A binder for this site on the RAMA domain-containing protein from Alphaproteobacteria faces a mixed chemical problem. One helix presents leucine and methionine side chains among positively charged arginines, while nearby lie a histidine, a tryptophan and the chain's N-terminal segment. The binder, a nanobody, had to meet charged, aromatic and aliphatic groups with a single surface. All structures and binding outcomes described here were computer predictions, not experimental measurements.

Target sequence: MLRPGEVLTSVNGKAAKVRADGTLVADGVNGSIHQVGAALEGAPSCNGWTYWCFRRDGRVVPIDVLRQQLRAEMAERPG

Starting nanobody: QVQLQESGGGLVQAGGSLRLSCAASGRTDSIYEMAWFRQTPGKEREFVAAIEWGGGFTLYADSVKGRLTISRGNAKNTVSLQMNVLKPDDTAVYYCAAVSYNFYKPSYYWGQGTQVTVSS

The predicted pose of the binder on its target:
């Protein structure tokens, strides 16, 4: 999943750092991936799974790929 | 430790509807997402739908978009799967799943499953 200290970015040039408890912090704002994204965009809500990106295999991709990978694992090894 | 109990399965004619429910008990405060998968004999389980606990965001497999709806149930720690316009291809055992995110090591739990049979 996400690692503490990892920096996440958005297409709008925003950045946030992953804290040890899995929340994000950016410029005096902290909270879930959803809360920080909403605060930085000035919006009532934000889907952080598709808003935040990280680098994997030299590509910048949405963090939602972590959930896609988990769902594939769950399907292959039920129980 | 999380226990999941599905209900609402059964036999229905094609074009019909069913509503599945899943109740979570045990250490539910660490659950961040609940999901439905389904399985036919001889195949791997197939993802159907998920709902994130914190933000309420949903995700659906392409094969079920527009026909199946995941939502939080009326009772605490429950989720529902509203299944409309059912097809024989929807026949499967439906499993509820819960994901407890540790951002280094996510854990997941399964229910025992509930049979859905759609007759033509």
């Amino acid at each position: 999943m996400l690692r503490p200290g990892e920096v996440l970015t958005s297409v709008n040039g925003k950045a946030a750092k992953v804290r040890a408890d899995g929340t994000l912090v950016a410029d005096g704002v902290n909270g879930s991936i959803h809360q920080v994204g909403a605060a930085l965009e000035g919006a009532p809500s934000c889907n952080g799974w598709t808003y935040w990106c990280f680098r994997r295999d030299g590509r910048v991709v949405p963090i939602d790929v972590l959930r896609q990978q988990l769902r594939a694992e769950m399907a292959e090894r039920p129980g | 430790q999380v226990q999941l109990q599905e209900s609402g399965g059964g036999l229905v004619q094609a074009g019909g509807s069913l509503r599945l429910s899943c109740a979570a008990s045990g250490r539910t405060d660490s659950i961040y997402e609940m999901a439905w998968f389904r399985q036919t004999p001889g195949k791997e389980r197939e993802f159907v739908a998920a709902i994130e606990w914190g933000g309420g965001f949903t995700l659906y497999a392409d094969s079920v978009k527009g026909r199946l709806t995941i939502s939080r149930g009326n009772a605490k720690n429950t989720v529902s799967l509203q299944m409309n316009v059912l097809k024989p291809d929807d026949t499967a055992v439906y499993y509820c799943a819960a994901v407890s995110y540790n951002f280094y090591k996510p854990s997941y739990y399964w229910g025992q499953g509930t049979q859905v049979t759609v007759s033509s």

Residues are numbered sequentially along each chain, without an antibody numbering scheme. In the starting model, the nanobody's framework and CDR3 covered the helix around target Leu70 and Met74, CDR1 reached target Arg67, and CDR2 met target His34. CDR3 also extended to the target's N-terminus.

## Variant 1: E52D

The CDR2 substitution E52D ranked better than the start and was carried forward. Like glutamate, aspartate hydrogen-bonded to target His34 and Trp49 and lay against His34. Binder Phe103 also gained contact with target Pro4 and Ala20. The shorter side chain may have made the same bonds with less conformational freedom to lose.

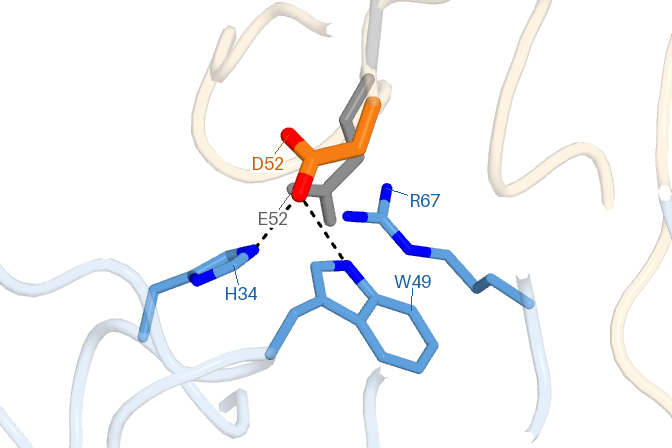
E52D beside target His34, Trp49 and Arg67, with the old side chain in gray, the new in orange and target residues in blue. Only one of the repeated predictions is pictured each time, with dashes for its possible hydrogen bonds; a bond that most other predictions lack is treated as absent in the text.

## Variant 2: E33L

E33L, in CDR1, ranked far worse. Glutamate had formed salt bridges with target Arg67 and Arg71, and with leucine the model could not place the binder reliably. The arginines probably needed a countercharge, which a hydrocarbon cannot supply.

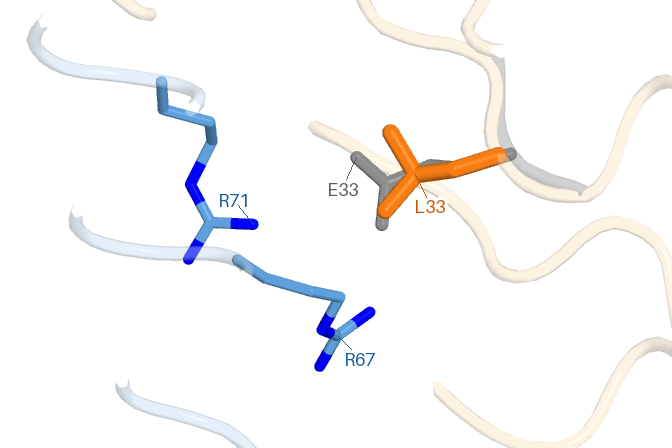
E33L laid onto the earlier pose, with target Arg67 and Arg71.

## Variant 3: Y32E+G54E+Y104L

Together, Y32E+G54E+Y104L ranked better, and all three were kept. In CDR1, Glu32 gave up the tyrosine's contact with target Trp49. In CDR2, where glycine had only grazed target His34, Glu54 rested against it and hydrogen-bonded to target Ser32. In CDR3, Leu104 met target Pro4, whereas tyrosine had merely brushed Met1. Binder Phe103 lost its Pro4 and Ala20 contacts. This comparison could not apportion the credit.

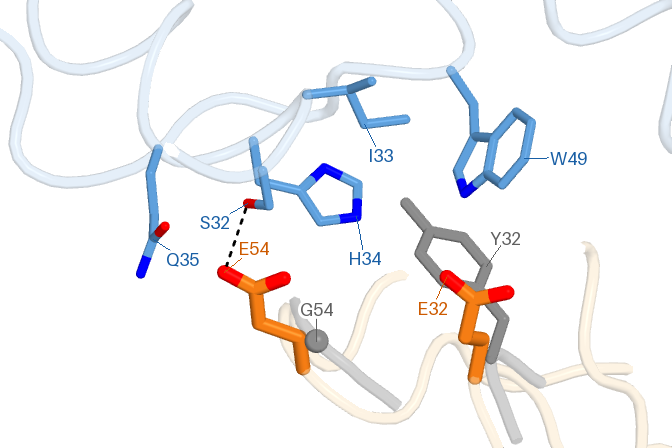
G54E and Y32E, with target Ser32, Ile33, His34, Gln35 and Trp49.

## Variant 4: D52W

With D52W, the design ranked far worse. Tryptophan touched target His34 and Trp49 and still hydrogen-bonded to His34, but the bond to Trp49 disappeared. An indole ring was apparently a poor substitute for a compact carboxylate able to accept hydrogen bonds from both rings.

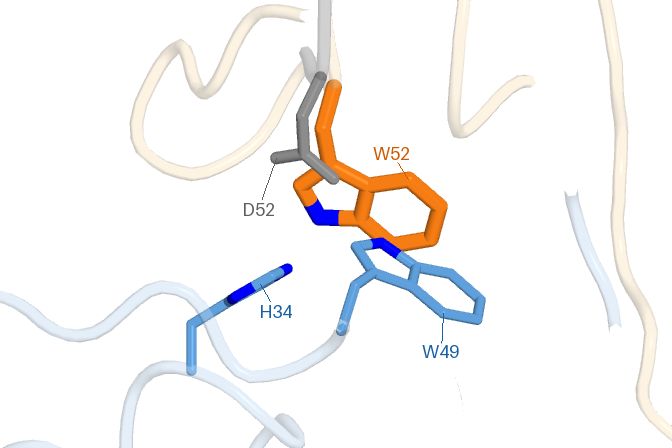
D52W with target His34 and Trp49.

## Variant 5: F103L

F103L, in CDR3, left the ranking about the same and was not adopted. Phenylalanine had touched target Met1, Leu2, Gly22 and Trp49. Leucine kept only Leu2, adding a backbone hydrogen bond to it, and binder Arg45 gained another to target Ala75. These bonds may have offset the lost packing.

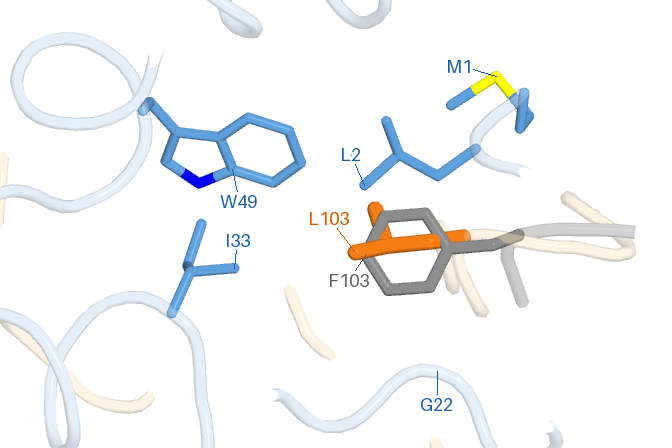
F103L with target Met1, Leu2, Gly22, Ile33 and Trp49.

## Variant 6: F57S

The CDR2 substitution F57S ranked worse. The phenyl ring had covered target His34, Cys46 and Asn47, while serine found no lasting partner. Binder Asp52 also lost both hydrogen bonds, suggesting that the ring helped hold this polar arrangement together.

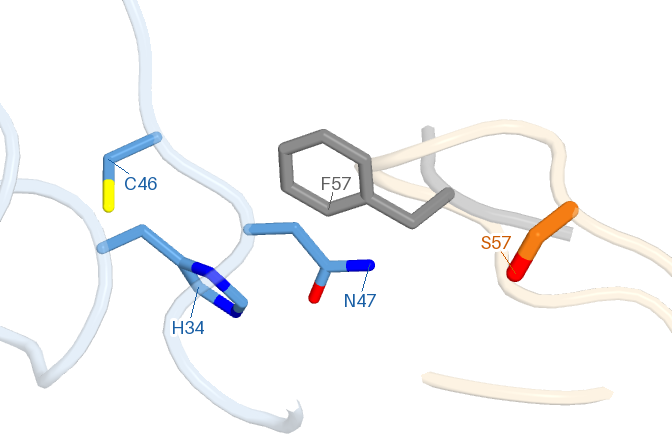
F57S with target His34, Cys46 and Asn47.

## Variant 7: P106I

P106I, in CDR3, ranked worse than the best design so far. Isoleucine retained proline's contacts with target Met1 and Leu70, and binder Val99 gained one with Leu70, so contacts did not explain the decline. Proline's restraint of the backbone may have mattered.

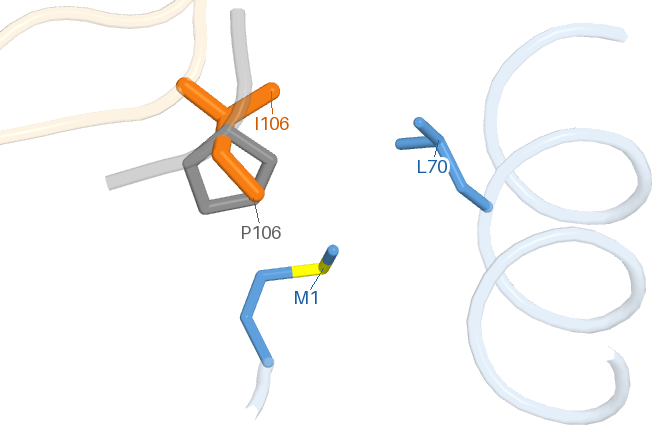
P106I with target Met1 and Leu70.

## Variant 8: E33D

Shortening the CDR1 acid through E33D ranked worse. Aspartate kept the salt bridge to target Arg71 but lost that to Arg67, and the pose shifted. Binder Glu32 gained hydrogen bonds to target His34 and Trp49, but framework Phe37 and Phe47 left target Arg71, and Arg45 left target Pro78. Reach seemed to matter as well as charge.

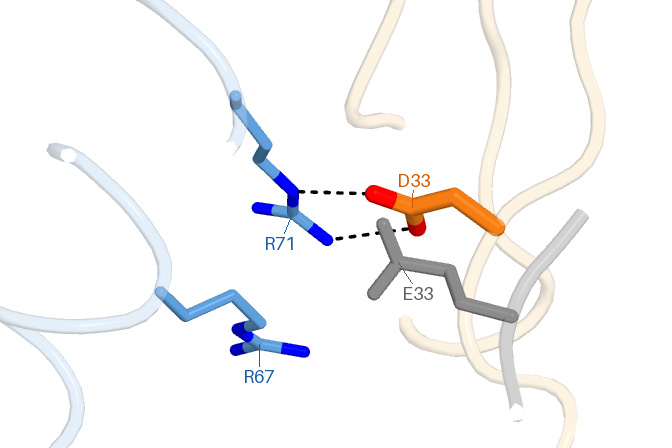
E33D with target Arg67 and Arg71.

## Variant 9: Y101E

Y101E, in CDR3, ranked better and became the best design so far. Tyrosine had lain against target Trp49, Arg67 and Leu70, yet glutamate made no persistent contact. Instead, binder Asn102 reached target Asp21 and Gly22, and Val99 met target Leu70, although Pro106 left target Met1. In this design binder Phe103 also reached target Ile33, Ile63 and Leu66. Removing the tyrosine probably let the loop settle more closely.

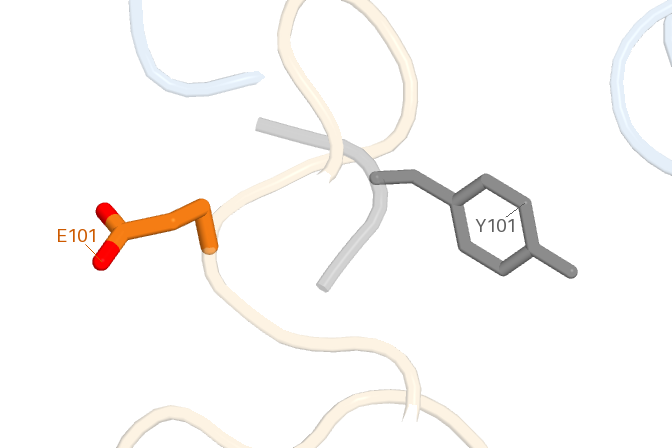
Y101E, with the old binder laid onto the new pose and no target residue close enough to draw.

## Variant 10: E54L+A97F+F103L

The combination E54L+A97F+F103L ranked far worse. No dependable pose emerged. Leu54 could not make glutamate's side-chain hydrogen bond to target Ser32, Phe97 added bulk in CDR3 where alanine had grazed target Met74, and Leu103 replaced a now well-surrounded ring. Any of these could have contributed.

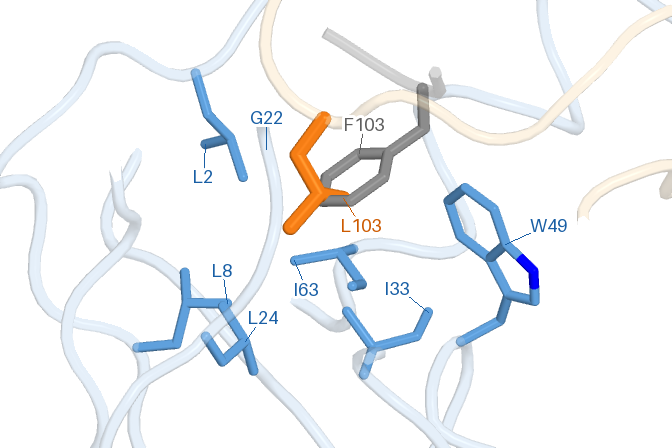
F103L with target Leu2, Leu8, Gly22, Leu24, Ile33, Trp49 and Ile63.

## Variant 11: F103I

On its own, F103I ranked worse. Phenylalanine had occupied a hydrophobic pocket formed by target Leu2, Gly22, Ile33, Trp49, Ile63 and Leu66. Isoleucine touched only Leu2 and Trp49, despite a backbone hydrogen bond to Leu2, and binder Leu104 traded target Val18 for Arg3. The smaller side chain probably underfilled the pocket. Leucine's earlier tie had come before Y101E, when the ring had fewer contacts to lose.

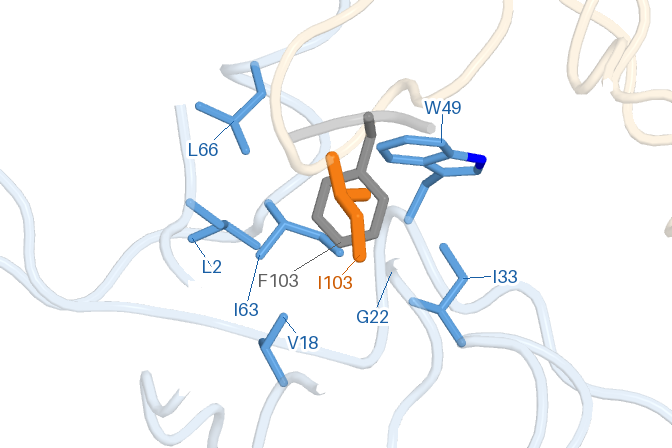
F103I with target Leu2, Val18, Gly22, Ile33, Trp49, Ile63 and Leu66.

## Variant 12: L104Y

The reversion L104Y ranked far worse. Leucine had nestled among target Leu2, Pro4, Val18 and Ala20, whereas tyrosine only skimmed Met1. Binder Asn102 lost target Asp21 and Gly22, and Phe103 lost target Ile33. This isolated the value of Leu104, whose compact shape seemed to fit the aliphatic patch and help seat its neighbors.

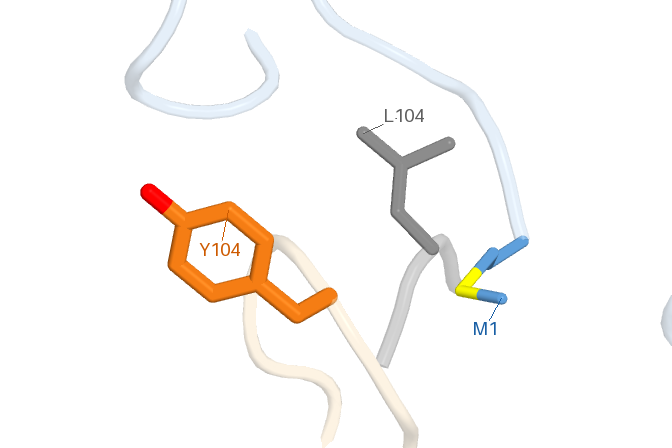
L104Y near target Met1, with the old binder laid onto the new pose.

## Variant 13: E54F

When E54F was tried, the design ranked far worse. Glutamate had bonded to target Ser32 and lain against His34, but phenylalanine left the binder's position uncertain. Since glycine had allowed a pose without that bond, nonpolar bulk at a polar site was probably part of the problem.

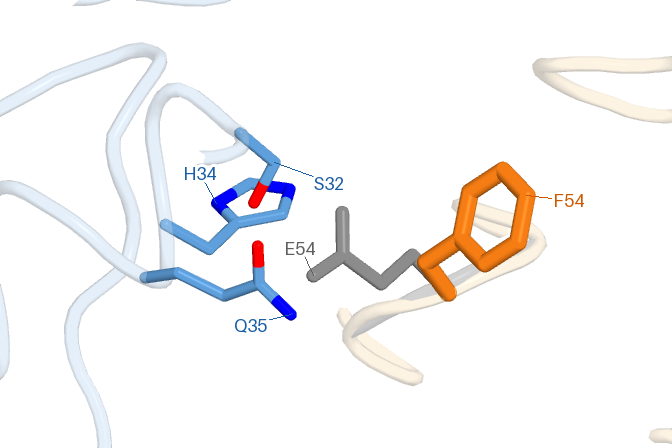
E54F laid onto the earlier pose, with target Ser32, His34 and Gln35.

## Variant 14: E32Y

The reversion E32Y ranked better and was retained. Glutamate had lacked a regular partner, while tyrosine again lay against target Trp49, plausibly a favorable meeting of aromatic surfaces. The third variant had therefore probably improved in spite of Y32E.

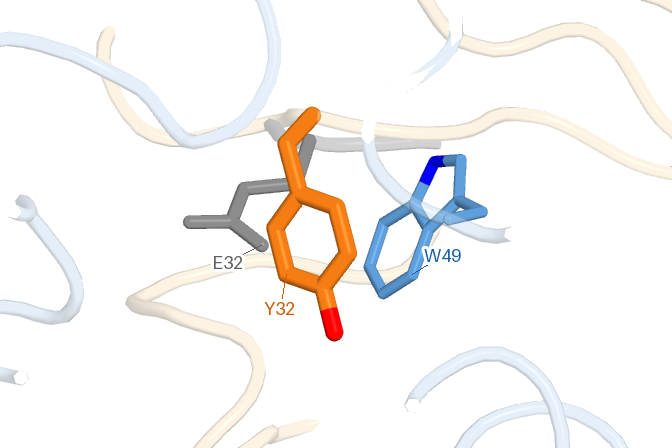
E32Y with target Trp49.

## Variant 15: N102T

The ranking hardly moved with N102T, in CDR3, so asparagine stayed. Threonine kept the contact with target Asp21 but not Gly22. Binder Leu104 also lost target Gly22, and Trp110 lost target Gly79. These contacts appeared to count for little.

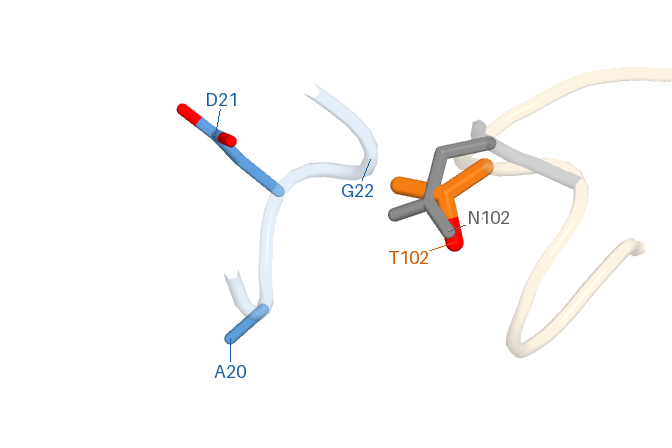
N102T with target Ala20, Asp21 and Gly22.

## Variant 16: P106L

P106L ranked far worse. Leucine touched target Leu70 as proline had, but binder Phe103 lost target Gly22, Ile63 and Leu66. Gains between binder Glu33 and target Arg71, and binder Phe37 and target Ala75, did not compensate. As with isoleucine, the likely cost was the loop shape that proline had maintained.

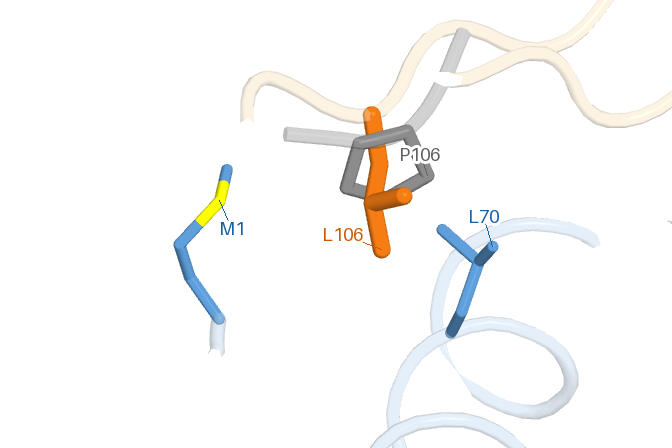
P106L with target Met1 and Leu70.

## Variant 17: V99I+F103N+Y108F

Three CDR3 substitutions, V99I+F103N+Y108F, ranked far worse. Ile99 added target Met74 to its Leu70 contact, and Phe108 added target Arg77 to Leu70 and Met74. Polar Asn103, however, vacated the hydrophobic pocket, while binder Asn102 and Leu104 also lost contacts. The empty pocket was the likeliest cause, although no substitution was tested alone.

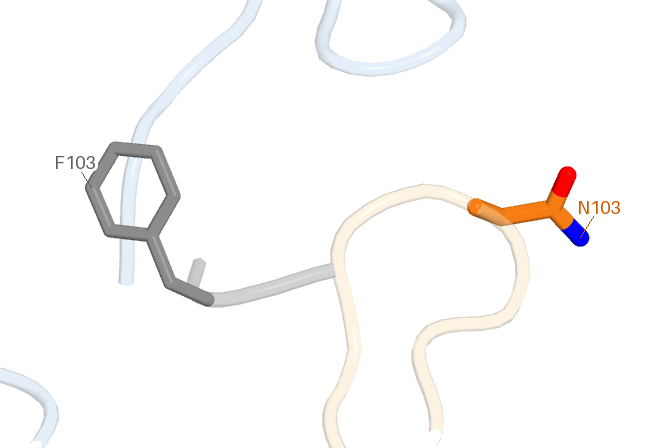
F103N, with the old binder laid onto the new pose and no target residue close enough to draw.

## What the target asked of a binder

The best design overall was variant 14, which differed from the start by E52D+G54E+Y101E+Y104L. It ranked far better than the start, with a confidently predicted interface.

Final nanobody: QVQLQESGGGLVQAGGSLRLSCAASGRTDSIYEMAWFRQTPGKEREFVAAIDWEGGFTLYADSVKGRLTISRGNAKNTVSLQMNVLKPDDTAVYYCAAVSENFLKPSYYWGQGTQVTVSS

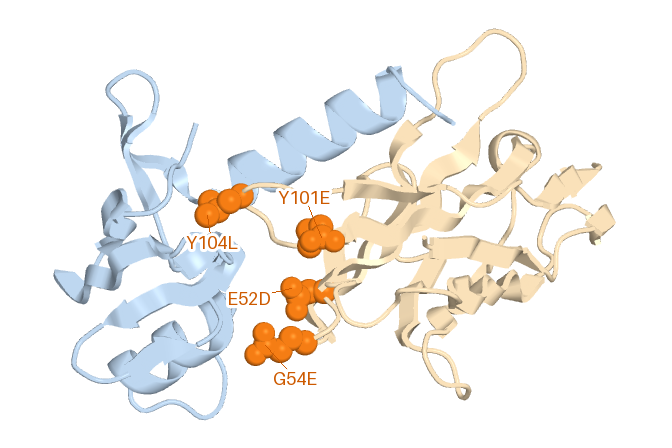
The final complex, with the target in pale blue, the binder in pale orange and side chains that differ from the start as orange spheres.

The predictions favored a CDR3 with an aromatic ring at 103 filling the pocket lined by target Trp49, Ile63 and Leu66, and leucine at 104 on the patch around target Pro4 and Val18. Proline at 106 and glutamate in place of tyrosine at 101 seemed to support that fit. Binder Val99, Tyr108 and framework Phe37, Arg45, Phe47 and Trp110 covered the target from Leu70 to Gly79, though none was varied alone.

Elsewhere the predictions favored acids of the appropriate length: glutamate at 33 for target Arg67, aspartate at 52 for target His34 and Trp49, and glutamate at 54 for target Ser32. Aromatic Tyr32 and Phe57 on the binder added packing against target Trp49 and His34, respectively. The changes to avoid, by these predictions, were hydrophobic replacements for those three acids, loss of the rings at 32, 57 or the seated 103, tyrosine at 104, and branched aliphatic residues at 106.